Side-chain choices for a helical minibinder against phasin

A long helical surface that mixes hydrocarbon side chains with amides and charged groups poses a chemical problem: a binder has to cover the greasy parts without leaving polar groups cut off from water and short of a partner. The site considered here, on a phasin from Burkholderiales, was of that kind, and the binder was a 68-residue design with two helices. All structures and binding effects were computed with a model, and none was measured.

Target sequence: MAESTNPFGDLTQMLEQFKVPGVDMSALVESRKKDIEAIVEANKTAYDSMQQLARKQNEMLTRAMQDIQEAAKAGFSDPARQSEVARTACLKALDDIKDLAEIARKSQADAMASITQRANEHMEEIKTLLQRK

Starting binder: PRELVRGARRFSRRARRVARLFVEVASRATGPGGDERRELGRERASLILAIARDRERNAEAFARASSN

Co-folded model of the target and the binder:
């Protein structure tokens, strides 16, 4: 479907066909392009943040499994030591979970900031386009 | 985006295994502090499962949005 005729939703084709006096159509097309670019960048930022979070979650789960295995080994040799190893592993996992939650919250905030910044720029560009020379 | 969904589902399978181990190891706790260790094990298992659910939900939502 790429390379077929431009759909009527294609603002560039519409602007070329129907020039509108008093409105700078080139600036309107450029504003639309900037909106698309901002959405693409926000999606890439969100994808990268989710990959970073996923990597940390995988590492946390692997560490939790290793800590459980060590606790099980210690229990057969020294029940008191097994209890302490298990407690330490649980406390460490809770700390890791809290760290992951903070990372996820920051990643979401960064993605939203990028989208919000472009929305503000879009509003100012529209106001400028509606002004007459 | 499909890679994120596949990774999230793999994580959920592993997370369920780890959660069972936390409960099983905690169930063997005896002596002073055993009740606290059993409660901590259940809490840790619940948190890991919640993380897995949220990860699957977020990955599926992102994949759906990216297809639009």

Each trial made one mutation in the baseline, meaning the best-ranked binder up to that point.

1. Arg37Leu was predicted to bind more tightly than the starting design. On the binder's second helix, the arginine had rested against target Ser83, whereas leucine lay against target Arg87. Binder Phe11 also gained a contact with target Asn58. Removing a positive charge near a target arginine plausibly helped, and leucine could pack along the hydrocarbon part of that side chain. This variant became the baseline.

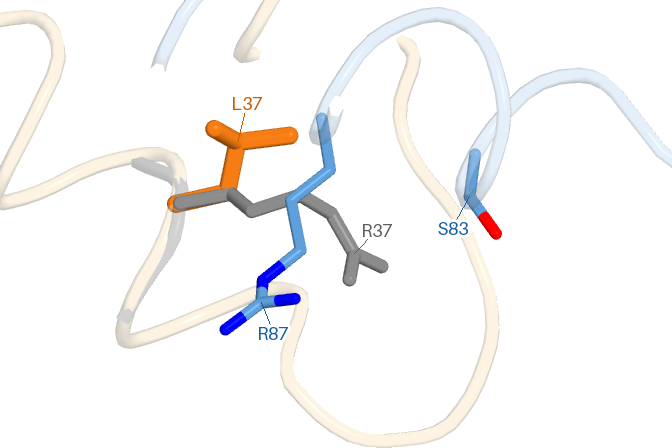
Arg37Leu near target Ser83 and Arg87, with the old binder laid onto the new pose, the old side chain in gray, the new one in orange and target residues in blue. These views use one predicted model apiece and draw its polar contacts as dashes; the discussion ignores those that don't recur across predictions.

2. Ser66Asn left predicted affinity about where it was. The serine, near the end of the second helix, had no consistent target partner, while asparagine formed a hydrogen bond to target Asn43. Elsewhere, binder Leu37 traded target Arg87 for Cys90, and binder Arg44 and Ile51 reached target Ile97 and Leu100, respectively. An exposed hydrogen bond often just replaces one to water, which may be why nothing was gained. The mutation was not kept.

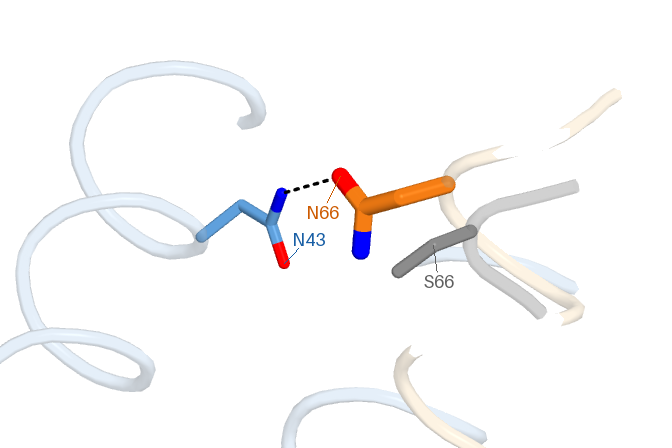
Ser66Asn shown with target Asn43.

3. Arg17Gly made little difference to the calculation. The arginine, on the first helix, had leaned on target Met65, and glycine made no lasting contact. That interaction appeared dispensable, even though glycine usually costs some helix stability as well. The baseline stayed as it was.

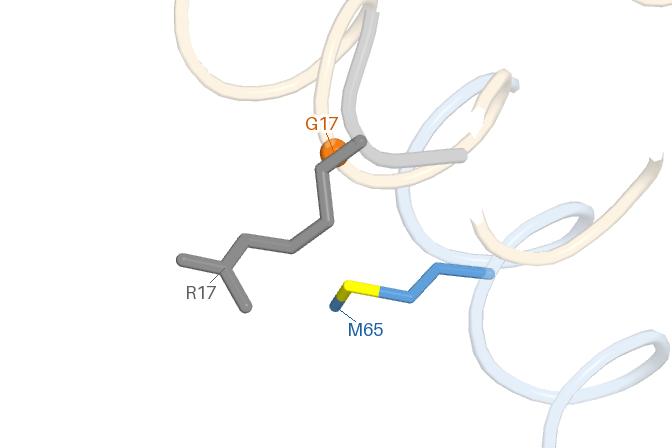
Arg17Gly shown with target Met65.

4. With Pro1Trp, predicted affinity fell sharply. The binder's N-terminal proline had only grazed target Tyr47, whereas tryptophan spread across Ala46, Tyr47 and Met50. Binder Phe62 meanwhile lost target Tyr47 and picked up target Ile115. The large indole may have competed with Phe62 for the same patch, making its new contacts at the expense of a better one. Proline was retained.

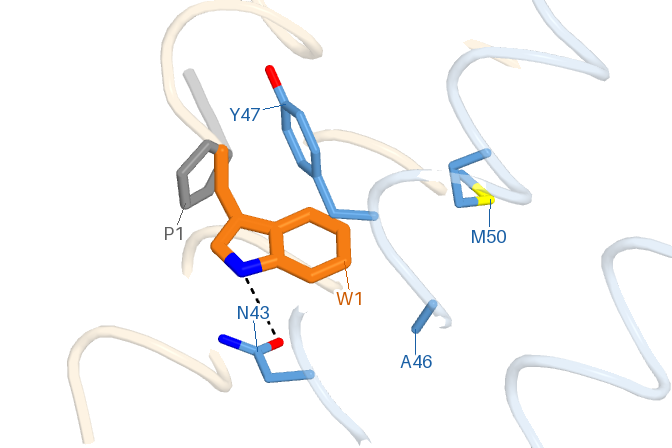
Pro1Trp beside target Asn43, Ala46, Tyr47 and Met50.

5. Arg14Glu was predicted to bind about as tightly as the baseline. On the first helix, arginine had packed against target Leu61, while the shorter glutamate only brushed Leu61 and Met65. Since the charge was reversed at no clear cost, the interface probably did not depend on a positive charge here. The mutation was not carried forward.

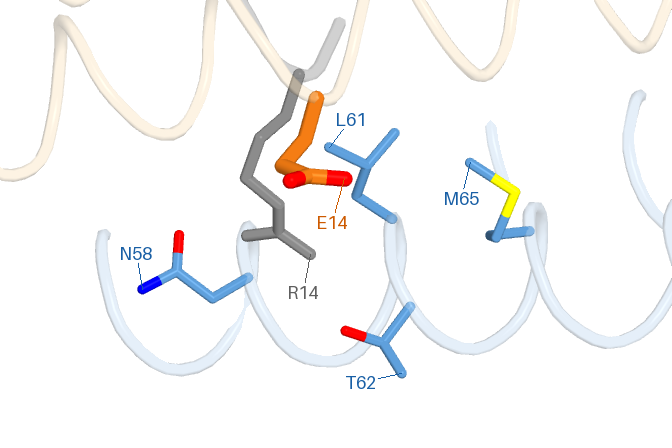
Arg14Glu with target Asn58, Leu61, Thr62 and Met65.

6. Arg55Met made the modelled interaction much weaker. From the second helix, arginine had lain against target Ala54 and hydrogen-bonded to target Gln57 and Asn58. With methionine, the binder could not be placed reliably. Methionine is long and flexible too, but its side chain donates no hydrogen bonds, so losing the links to those amides was the likely cause. Arginine stayed.

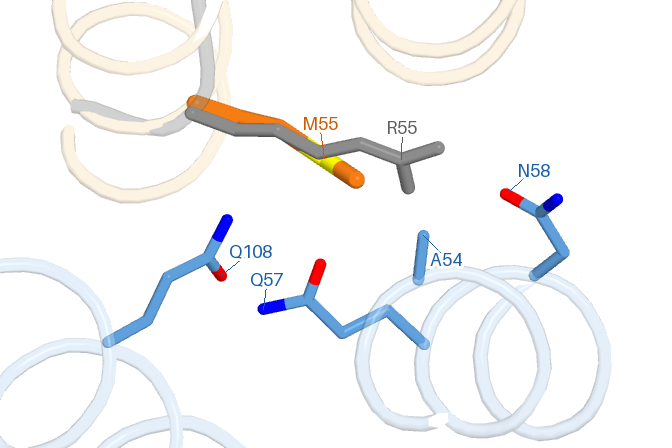
Arg55Met laid onto the earlier design's pose, with target Ala54, Gln57, Asn58 and Gln108.

7. Pro1Leu was disfavored by the calculation. Like proline, leucine made only glancing contact with target Tyr47, so the contacts did not explain the loss. The penalty was smaller than with tryptophan, and the baseline again kept proline.

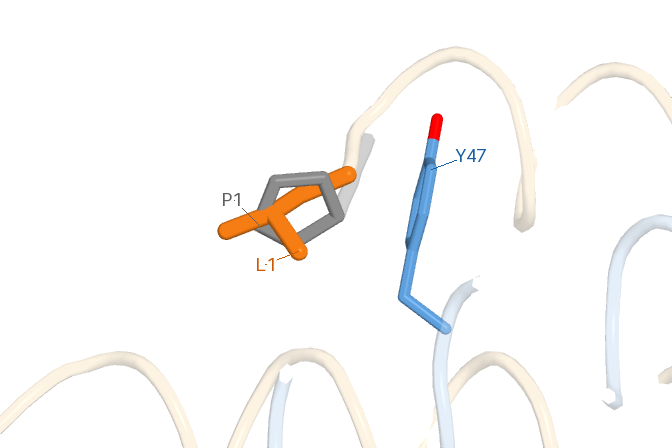
Pro1Leu beside target Tyr47.

8. Arg55Gln was predicted to bind far more weakly. No dependable binding mode replaced the one in which arginine met target Ala54, Gln57 and Asn58. Glutamine can donate hydrogen bonds, but it is shorter and neutral. Together with the methionine result, this suggested that the position needed arginine's combination of reach and multiple donors. The mutation was discarded.

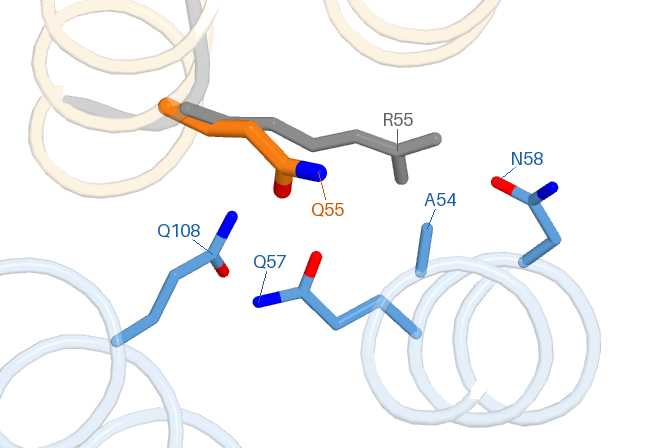
Arg55Gln superimposed on the earlier design's pose, with target Ala54, Gln57, Asn58 and Gln108.

9. Ile51Phe caused a large fall in predicted affinity. In the baseline, this second-helix isoleucine sat against target Ala101, but the variant's position on the target was uncertain. Both side chains are hydrophobic, which pointed to shape: a rigid ring may have been too bulky for the space between the helices. Isoleucine was kept.

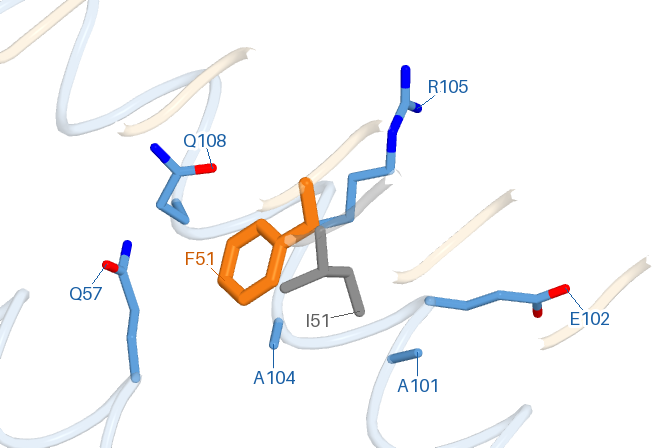
Ile51Phe among target Gln57, Ala101, Glu102, Ala104, Arg105 and Gln108.

10. Arg14Tyr was strongly disfavored by the calculation. Where arginine had contacted target Leu61, tyrosine gave no trustworthy complex to inspect. Glutamate had been tolerated, so loss of the positive charge was an unlikely cause, and poor accommodation of the aromatic ring seemed more plausible. The baseline was unchanged.

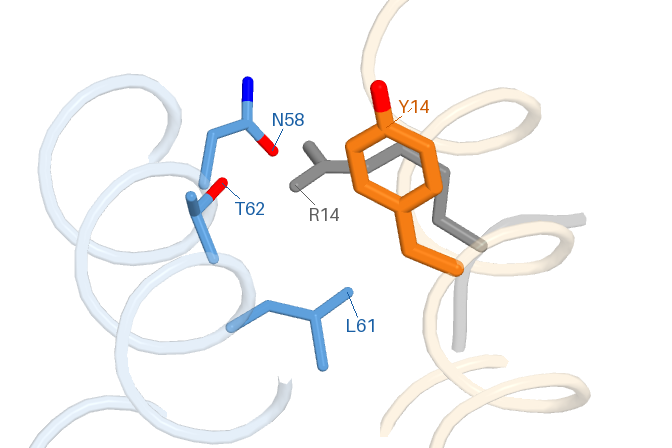
Arg14Tyr with target Asn58, Leu61 and Thr62.

11. After Leu37Lys, the modelled interaction became far weaker. Leucine had packed against target Arg87, and with lysine the model found no convincing arrangement. Repulsion from Arg87 would fit both lysine and the original arginine ranking below leucine, although the contacts did not show why only lysine left the placement in doubt. Leucine remained.

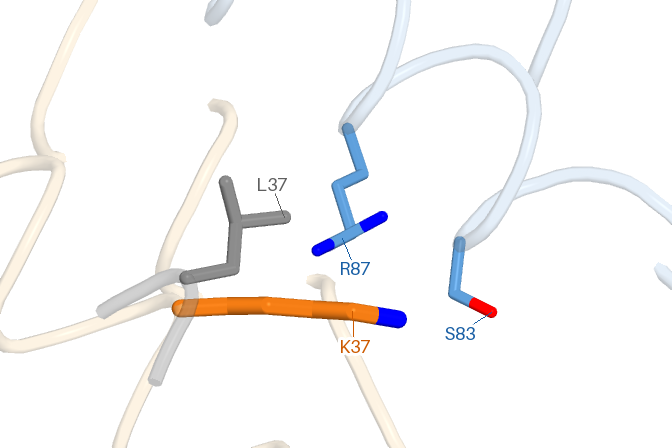
Leu37Lys laid onto the earlier design's pose, with target Ser83 and Arg87.

12. Arg14Pro lowered predicted affinity greatly. The arginine had met target Leu61, while the proline variant had no well-defined docking. Proline lacks the backbone NH that a helix uses for hydrogen bonding, so in the middle of the first helix it probably distorted the scaffold itself. It was not adopted.

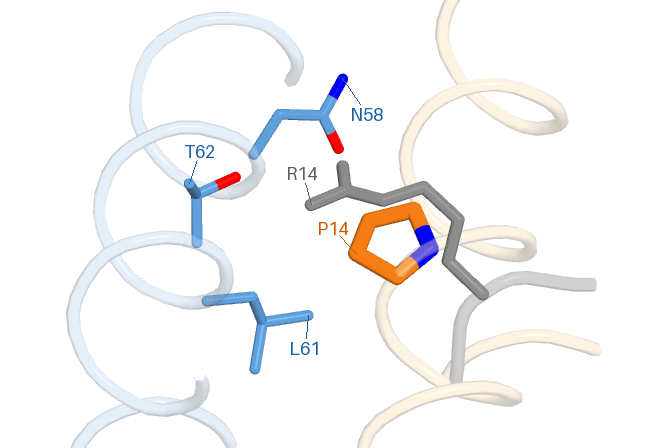
Arg14Pro with target Asn58, Leu61 and Thr62.

13. Arg44Val was predicted to bind far more tightly. The second-helix arginine had touched target Leu94 and Lys98, putting its positive charge close to the lysine's. Valine instead nestled against target Cys90 and Leu94. On the binder's first helix, Phe22 gained target Ala89, and Val25 gained target Ala71 along with a backbone hydrogen bond to target Gln82. The compact nonpolar residue probably relieved repulsion and let both helices seat better, although this trial could not separate charge from size. The variant became the baseline.

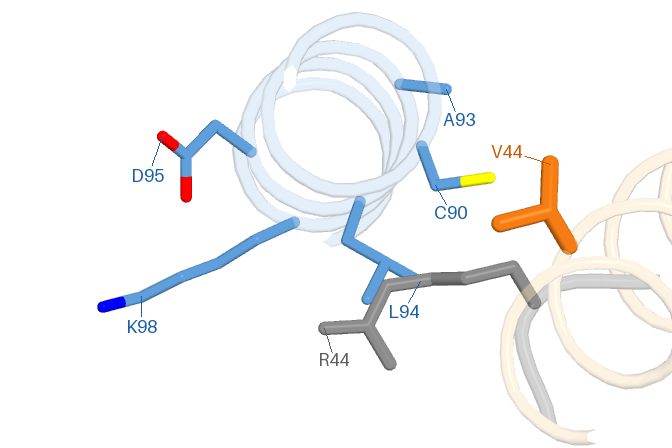
Arg44Val among target Cys90, Ala93, Leu94, Asp95 and Lys98.

14. Leu37Val was neither favored nor disfavored against that baseline. Leucine now touched target Ser83, Ala86 and Arg87, and valine kept Ala86 and Arg87. Binder Ala29 picked up target Ser83 and binder Val44 reached target Ala93, while binder Phe22 lost target Ala89 and binder Val25 lost its packing against target Ala71 and Gln82. These shifts may have cancelled out, with either aliphatic residue suiting the position. Leucine was kept.

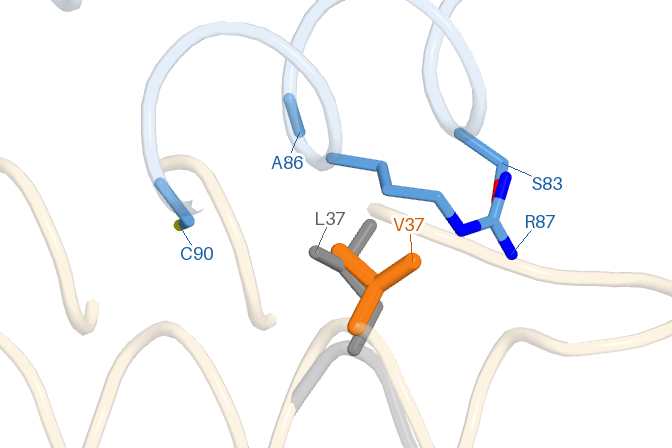
Leu37Val with target Ser83, Ala86, Arg87 and Cys90.

15. With Pro1Asp, predicted affinity held roughly steady. Aspartate skimmed target Tyr47 just as proline had. A small polar residue was thus tolerated where larger hydrophobic ones had hurt the earlier baseline, perhaps because it could remain comfortably in water. The baseline did not change.

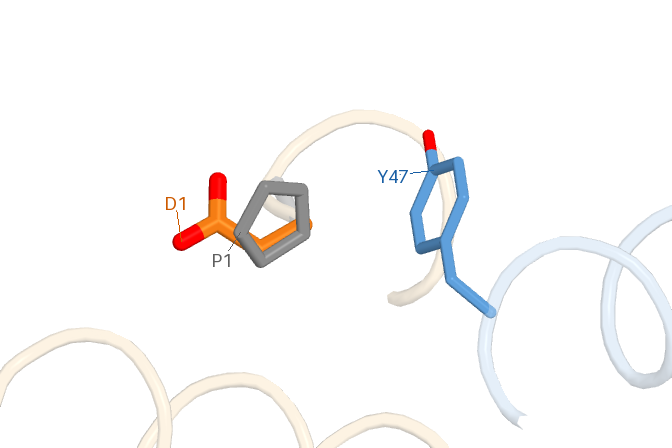
Pro1Asp beside target Tyr47.

16. Phe22Ile was predicted to bind much more weakly. From the first helix, the phenylalanine ring had bridged two stretches of the target, Ala64 and Ile68 on one side and Ala89, Cys90 and Ala93 on the other. Isoleucine kept only Ile68. Binder Val25 also lost target Ala71 and Gln82, including the backbone hydrogen bond, and a new contact between binder Ile48 and target Ile97 did not compensate. The smaller, branched side chain apparently could not span the same gap, and phenylalanine stayed.

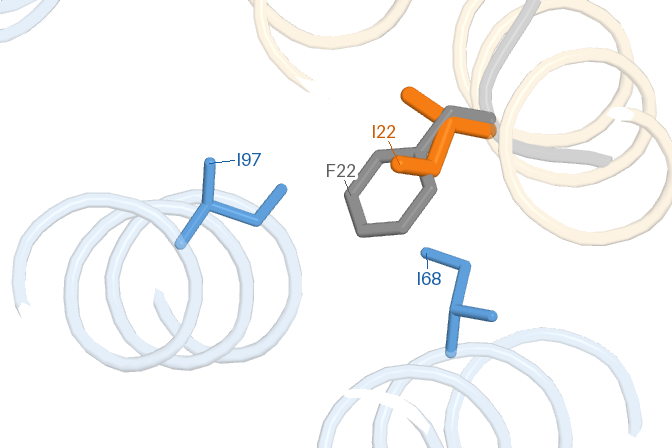
Phe22Ile with target Ile68 and Ile97, with the old binder laid onto the new pose.

The best design of the series was Arg37Leu + Arg44Val. It was predicted to bind far more tightly than the start, and its interface was modelled with confidence.

Final binder: PRELVRGARRFSRRARRVARLFVEVASRATGPGGDELRELGREVASLILAIARDRERNAEAFARASSN

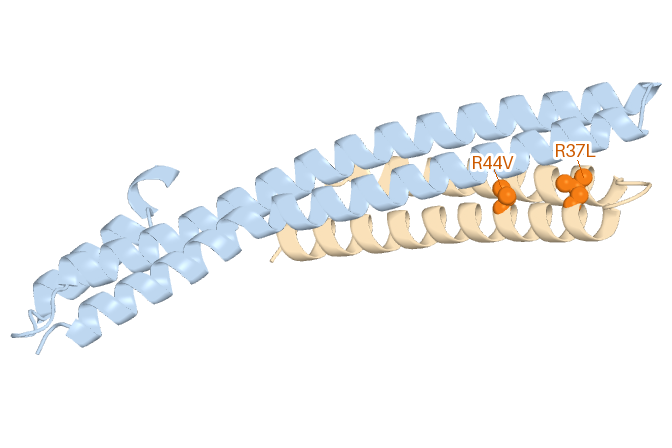
The whole final complex, with the target in pale blue, the binder in pale orange and the side chains changed by Arg37Leu + Arg44Val as orange spheres.

Overall, the predictions favored a long, mostly hydrophobic binder face with a specific polar anchor. They called for a broad aromatic ring at Phe22, a branched aliphatic side chain at Ile51, and arginine at position 55 to hydrogen-bond with target Gln57 and Asn58. Near target Arg87 and Lys98 they preferred uncharged aliphatic residues: leucine or valine at binder position 37 and valine at 44. Binder Leu4, Phe11, Val18, Leu21, Val25, Leu40, Leu47, Ile48 and Phe62 filled out the modelled face but were never varied. Binder position 14 accepted either charge.

The calculations argued against positive charge at binder positions 37 and 44, aromatic bulk at 14 and 51, proline at 14, large hydrophobic residues at the N-terminus, and giving up either the ring at 22 or the guanidinium group at 55.